Mutations in a nanobody directed at a Bacillus YopX family protein

The target was a YopX family protein from Bacillus, with the sequence: MNMAYRVWDGEQMHFWDDEGIRLGIIGTQWVLWRNDRYGFPNIITGSHEEGAALMWGTGQKDEDGKMIYPGDEIEYYIEDFSIIPKMVRLTKTIVISGGIHNIPSDYAKSIRVIGDAYGNKEGAE

The starting nanobody, numbered sequentially along its chain, was: QVQLVESGGGLVQAGGSLRLSCAASGFIFDNTFMAWFRRAPGKEREFVAAIYQPGHFTFYTDSVKGRFTISRDHAKNTVSLQMNSLRPEDTAVYYCAATRSKKLTESSFKYWGQGTRVTVSA

Folding the sequences together gives this model.
Amino acid sequence: MNMAYRVWDGEQMHFWDDEGIRLGIIGTQWVLWRNDRYGFPNIITGSHEEGAALMWGTGQKDEDGKMIYPGDEIEYYIEDFSIIPKMVRLTKTIVISGGIHNIPSDYAKSIRVIGDAYGNKEGAE
Amino acid sequence: QVQLVESGGGLVQAGGSLRLSCAASGFIFDNTFMAWFRRAPGKEREFVAAIYQPGHFTFYTDSVKGRFTISRDHAKNTVSLQMNSLRPEDTAVYYCAATRSKKLTESSFKYWGQGTRVTVSA
């Protein structure tokens, strides 16, 4: 069983399936590391570091198969049933509040992740 | 100024137990490794065990897993190594060390204690 996660370290994003990545959690504390070739941990970041963030995947994927995470910006389309039906492009930032995400699964079409809040902080490396 | 002082070394028979302690002063615990290294006669110093804040995440060399336990008392600013099921091969000088580096390698540790001698007789 693998739960999808990503971690922002203040400069770059790390994913649960990156080679050699390890996440430890004890209570509310967490640490992300990568073992070197001898098996020794090199710490990447952790819960006490300012600007670091651990994000669990929402469990939903966009139309390209990309996991949707809190902090993602998505584009999606809805039908406008005015006089001439048309598709209207919208965007929103995904958040989780009370365990519930705001992905518009019930009424949106063509959901696609187009960015995240972390890429825009540092100039989208 | 950071100071590390080890205690608890001594002579013990194989199969016995010892508890090493390391008192730290002038050191900030958060986002640090504190570790034990050891140097056996005629050998290079080697990693034994480490603990990382936050969360008391622990790491051990394979030869001591299940026998040694590293722990940290944040209020007393100490780190300890409980050594059980001791073997003659564990005979060494044990050093307490600390670093703010995120890399757990000997060269990354800036602060070292004087060492405490552990002798395990057959």

All structures and binding effects described here were computed, and none was measured.

The Gln53Leu mutation, in CDR2 of the binder, raised predicted binding over the starting design. Neither glutamine nor leucine made a lasting contact with the target, so the contacts did not explain the gain. The mutant became the current lead.

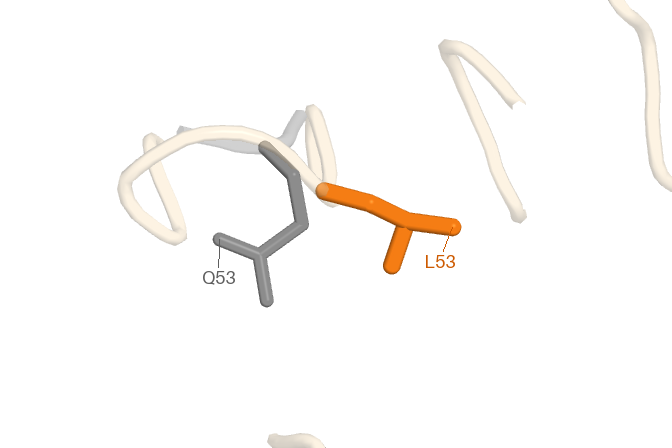
Gln53Leu is shown with the old side chain in gray and the new one in orange; target residues, blue in other close-ups, are too distant to be drawn. Throughout, dashed lines are the polar contacts of just the one model drawn; only those that persist from model to model count as bonds in the text.

Between the current lead and its CDR3 mutant Thr105Asn, neither emerged as the better predicted binder. Threonine only grazed target Asp36, and asparagine had no persistent partner. The exchange of small polar residues apparently had little to disturb, and Thr105 was retained.

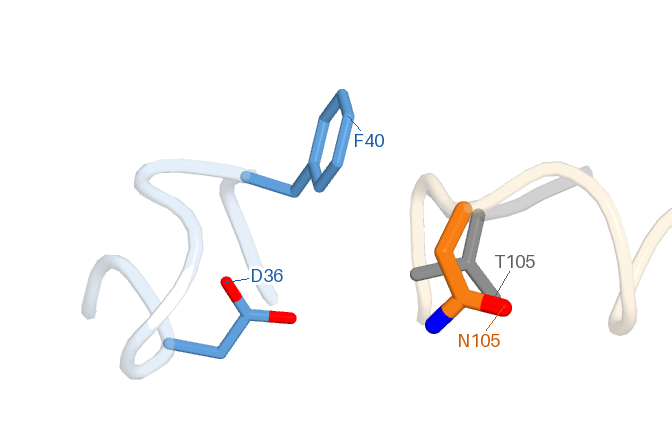
Thr105Asn is shown with target Asp36 and Phe40.

Once Pro54Ala was introduced into CDR2, the binder was predicted to hold the target more loosely. Alanine lay against target His48 as proline had, but binder Lys102 lost its hydrogen bond to the backbone of target Ile44. Proline restricts backbone motion, so its removal may have altered how the binder sat. The mutation was dropped.

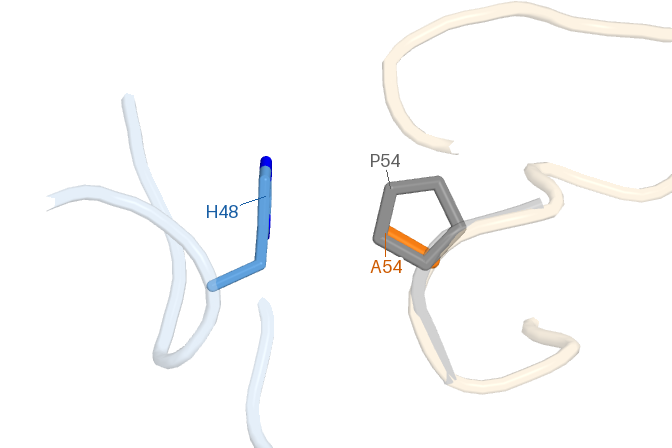
Pro54Ala is shown with target His48.

With Tyr52Ser in place in CDR2, the target was engaged far worse in the model than by the current lead. Tyrosine had rested against target Val31, Ile43 and His48 and formed a hydrogen bond with the histidine. The serine mutant could not be placed reliably on the target. Serine keeps a hydroxyl but lacks the ring, which suggested that nonpolar bulk mattered here. The current lead was unchanged.

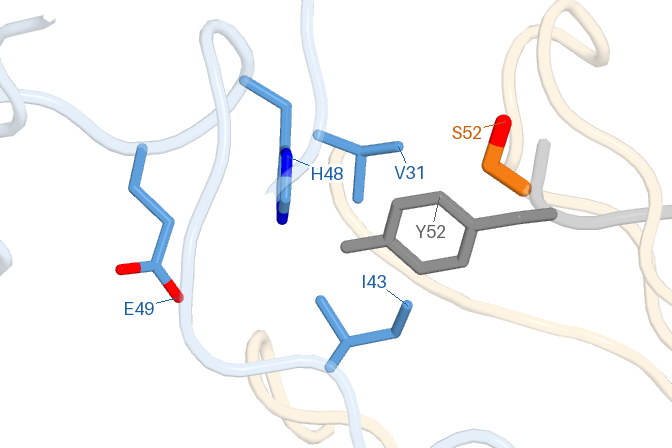
Tyr52Ser is shown with target Val31, Ile43, His48 and Glu49.

Computed binding strength for the CDR3 mutant Leu104Val was higher than for the current lead. Leucine had contacted target Pro41 and made a main-chain hydrogen bond with it. Valine instead lay against target Phe40 and Ile43, and the main-chain bond moved to Ile43. Beta-branched residues favor an extended backbone, which may have suited this new pairing with the target strand.

The change in pose reached other binder residues. Phe33 in CDR1 and Phe37 in the framework gained contact with target Phe40, and framework Phe47 reached target Pro41, while binder Tyr52 lost target Ile43 and His48, including its hydrogen bond. The mutant, carrying Gln53Leu/Leu104Val, became the current lead.

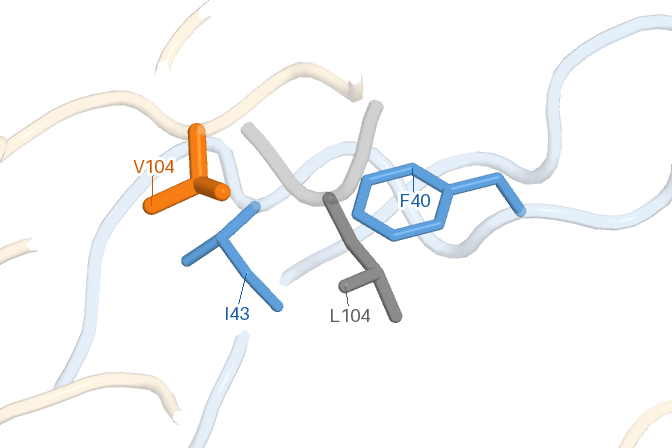
Leu104Val is shown with target Phe40 and Ile43, the old binder being superimposed on the new pose.

Thr105Asn was then tried in this background, and predicted affinity was lowered relative to the current lead. Threonine now sat against target Asn42, whereas asparagine only brushed that residue and target Phe40. A mutation that had been neutral thus became costly, probably because the new pose had given threonine a contact to lose. Thr105 stayed.

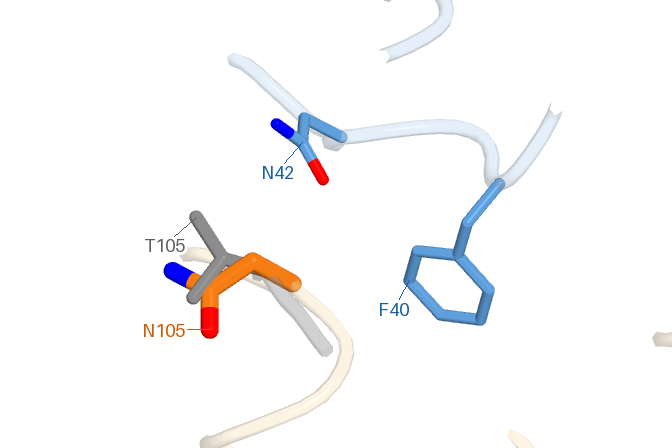
Thr105Asn is shown with target Phe40 and Asn42.

In CDR2, Phe57Trp sharply lowered predicted binding. Phenylalanine had covered a patch of target strands formed by Gly24, Ile25, Ile26, Gln29, Trp30 and Val31. Tryptophan kept all of these but Gln29, and binder Tyr52 regained target Ile43. Such modest changes did not account for so large a loss, although the bigger indole may have fitted the patch poorly. Phe57 was kept.

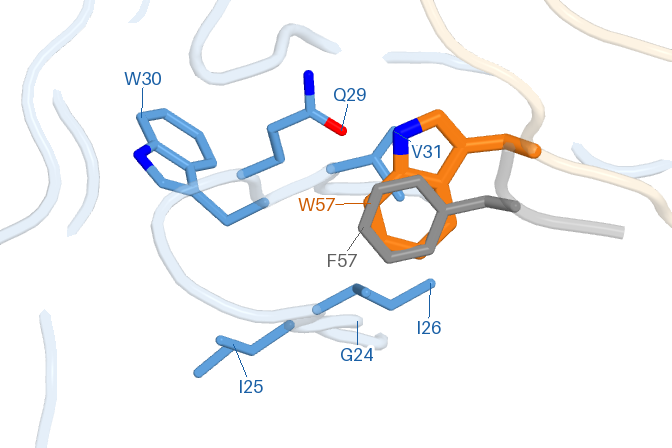
Phe57Trp is shown with target Gly24, Ile25, Ile26, Gln29, Trp30 and Val31.

Of the current lead and the CDR3 mutant Lys102Arg, neither was predicted to bind appreciably better. Both side chains lay against target Glu49, and arginine added a salt bridge to it. An ion pair can cost about as much in lost hydration as it returns in attraction, which may have happened here. Lys102 remained.

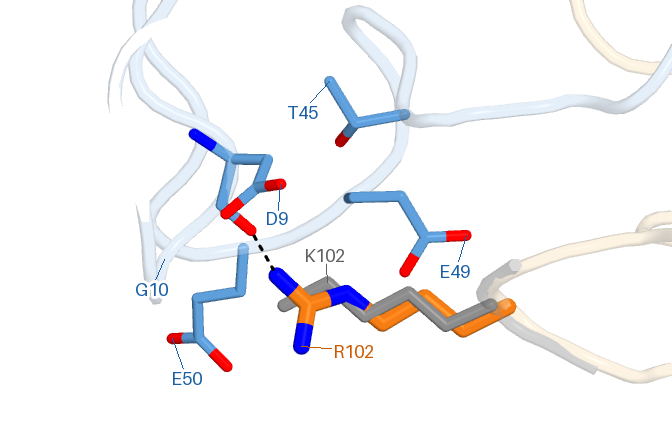
Lys102Arg is shown with target Asp9, Gly10, Thr45, Glu49 and Glu50.

After Glu106Pro was made in CDR3, the binder was expected to hold the target about as before. Glutamate had touched target Phe40 while lying near the like charge of target Asp36. Proline kept the Phe40 contact and removed the charge. Either the repulsion was weak or the stiffer backbone offset its relief, and the mutation was not carried forward.

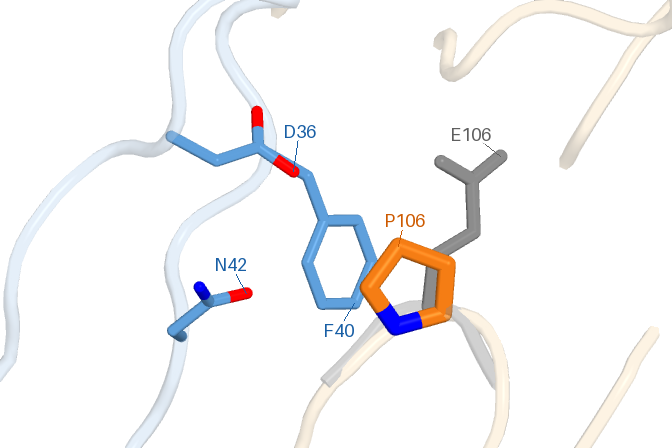
Glu106Pro is shown with target Asp36, Phe40 and Asn42.

With Tyr52Leu in CDR2, modelled engagement of the target was better than for the current lead. Tyrosine by this stage touched only target Val31, whereas leucine reached both Val31 and His48. Binder Lys102 gained contact and a backbone hydrogen bond with target His48, which binder Pro54 no longer touched. Binder Lys103 exchanged its salt bridge with target Asp9 for a hydrogen bond to that residue's backbone.

Taken with the serine result, this suggested that position 52 needed hydrophobic bulk but, at least in this pose, no aromatic ring or hydroxyl. The mutation joined Gln53Leu/Leu104Val in the current lead.

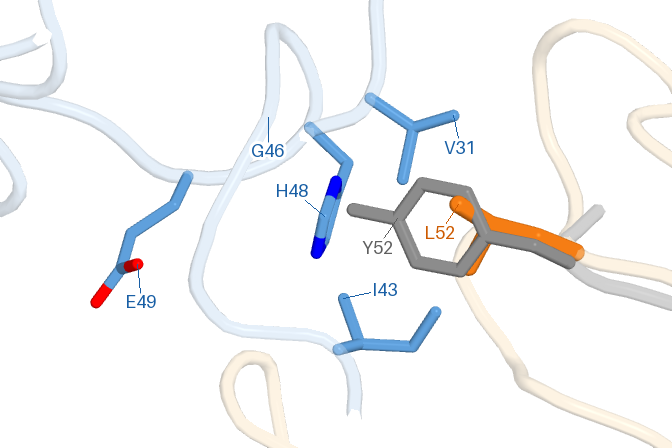
Tyr52Leu is shown with target Val31, Ile43, Gly46, His48 and Glu49.

Predicted binding strength for the CDR2 mutant Phe59Leu seemed level with that of the current lead. Leucine kept the contacts of phenylalanine with target Trp33 and Pro41 but lost Ile43. In the binder's CDR1, Asn31 gained target His48, and Phe33 left target Phe40 for Val31 and His48; binder Leu52 meanwhile lost target Val31. These gains and losses may have cancelled, and Phe59 was retained.

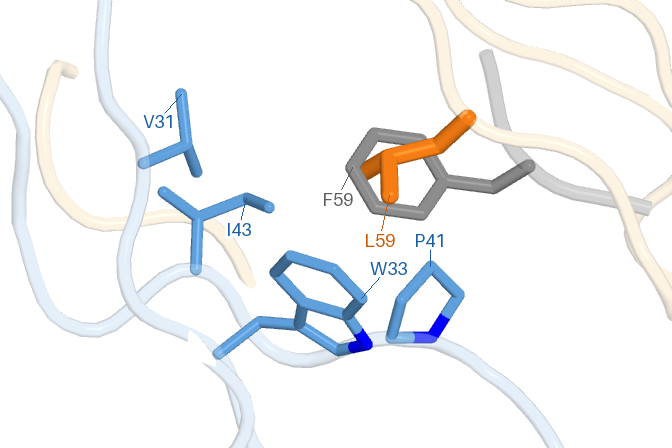
Phe59Leu is shown with target Val31, Trp33, Pro41 and Ile43.

In the case of Phe57Asn, computed affinity was lowered relative to the current lead. Of the broad target patch beneath the phenyl ring, asparagine touched only Val31, and a new contact between binder Asn31 and target His48 evidently did not compensate. Since both a smaller polar residue and a larger aromatic one had fared worse, the patch appeared to select for shape as well as hydrophobicity. The mutation was discarded.

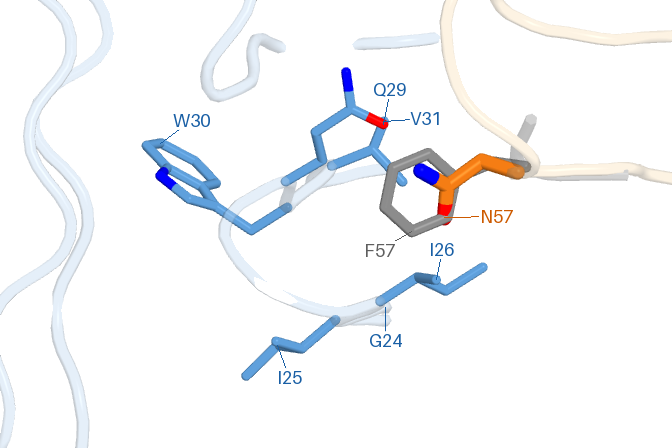
Phe57Asn is shown with target Gly24, Ile25, Ile26, Gln29, Trp30 and Val31.

The CDR2 mutation Pro54Asn kept predicted binding steady. Proline now rested on target Gln29, and asparagine lay against target His48 instead, apparently an even trade. Alanine had been tested in the earlier pose, so any benefit from the rigidity of proline seemed to depend on the setting or the replacement. Pro54 stayed.

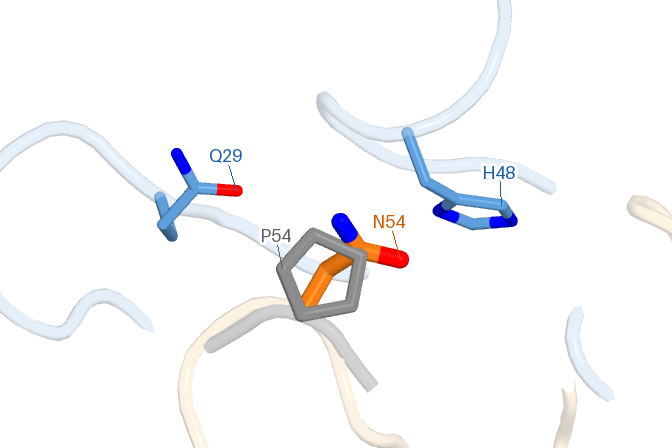
Pro54Asn is shown with target Gln29 and His48.

Between the current lead and the CDR2 mutant Gly55Tyr, the better predicted binder was the current lead. Glycine had only skimmed target Ile26 and Gln29, while tyrosine made fuller contact with Gln29. Binder Lys103 gained a hydrogen bond to the backbone of target Ile44 but no longer lay against target Glu49. That shift, or the loss of a loop conformation open to glycine, may have outweighed the added contact. Gly55 was kept.

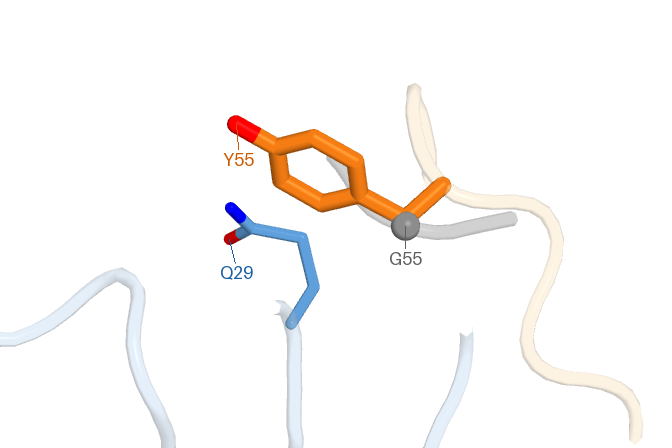
Gly55Tyr is shown with target Gln29.

Once Lys103Ser was placed in CDR3, the binder held the target more loosely in the prediction. Lysine had lain along target Glu49, formed a salt bridge with it and donated a hydrogen bond to the backbone of target Asp9. Serine, short and uncharged, made only glancing contact with target Ile43 and Ile44. Binder Lys102 also lost its contact and hydrogen bond with target His48, and binder Phe37 parted from target Phe40, which suggested that Lys103 helped to anchor the wider interface. The mutation was dropped.

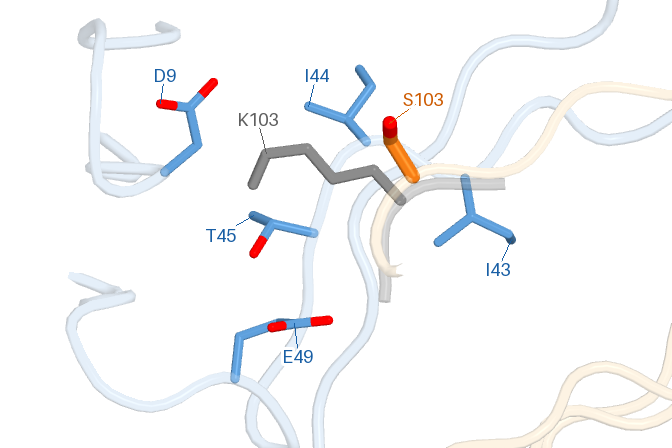
Lys103Ser is shown with target Asp9, Ile43, Ile44, Thr45 and Glu49.

The best design overall was Tyr52Leu/Gln53Leu/Leu104Val. It was predicted to bind far better than the starting nanobody, although confidence in its modelled interface was only moderate.

Its sequence was: QVQLVESGGGLVQAGGSLRLSCAASGFIFDNTFMAWFRRAPGKEREFVAAILLPGHFTFYTDSVKGRFTISRDHAKNTVSLQMNSLRPEDTAVYYCAATRSKKVTESSFKYWGQGTRVTVSA

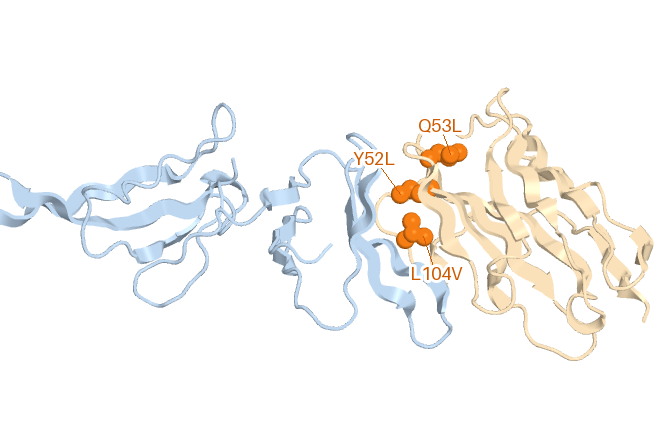
The whole final complex is shown with the target in pale blue, the binder in pale orange and the side chains of Tyr52Leu/Gln53Leu/Leu104Val as orange spheres.

The predictions favored a binder that covered the strands of this target with hydrophobic side chains of suitable size. In CDR2, this meant phenylalanine at 57 over the target patch around Ile26 and Val31, and leucine at 52 against target Val31 and His48. Either phenylalanine or leucine served at 59, against target Trp33 and Pro41, and leucine was preferred to glutamine at 53 for no visible reason. In CDR3, valine was favored at 104, where it paired with the backbone of target Ile43 and joined binder Phe33, Phe37, Phe47 and Phe109 around target Phe40.

Toward the target loops bearing Asp9, His48 and Glu49, the predictions favored a long, positively charged residue at binder position 103 and accepted lysine or arginine at 102. They weighed most heavily against serine at 52 and tryptophan at 57, and also against asparagine at 57, tyrosine at 55, serine at 103, alanine at 54 in the earlier pose and asparagine at 105 in the later one. Adding a salt bridge at 102 or removing a like charge at 106 brought no predicted gain.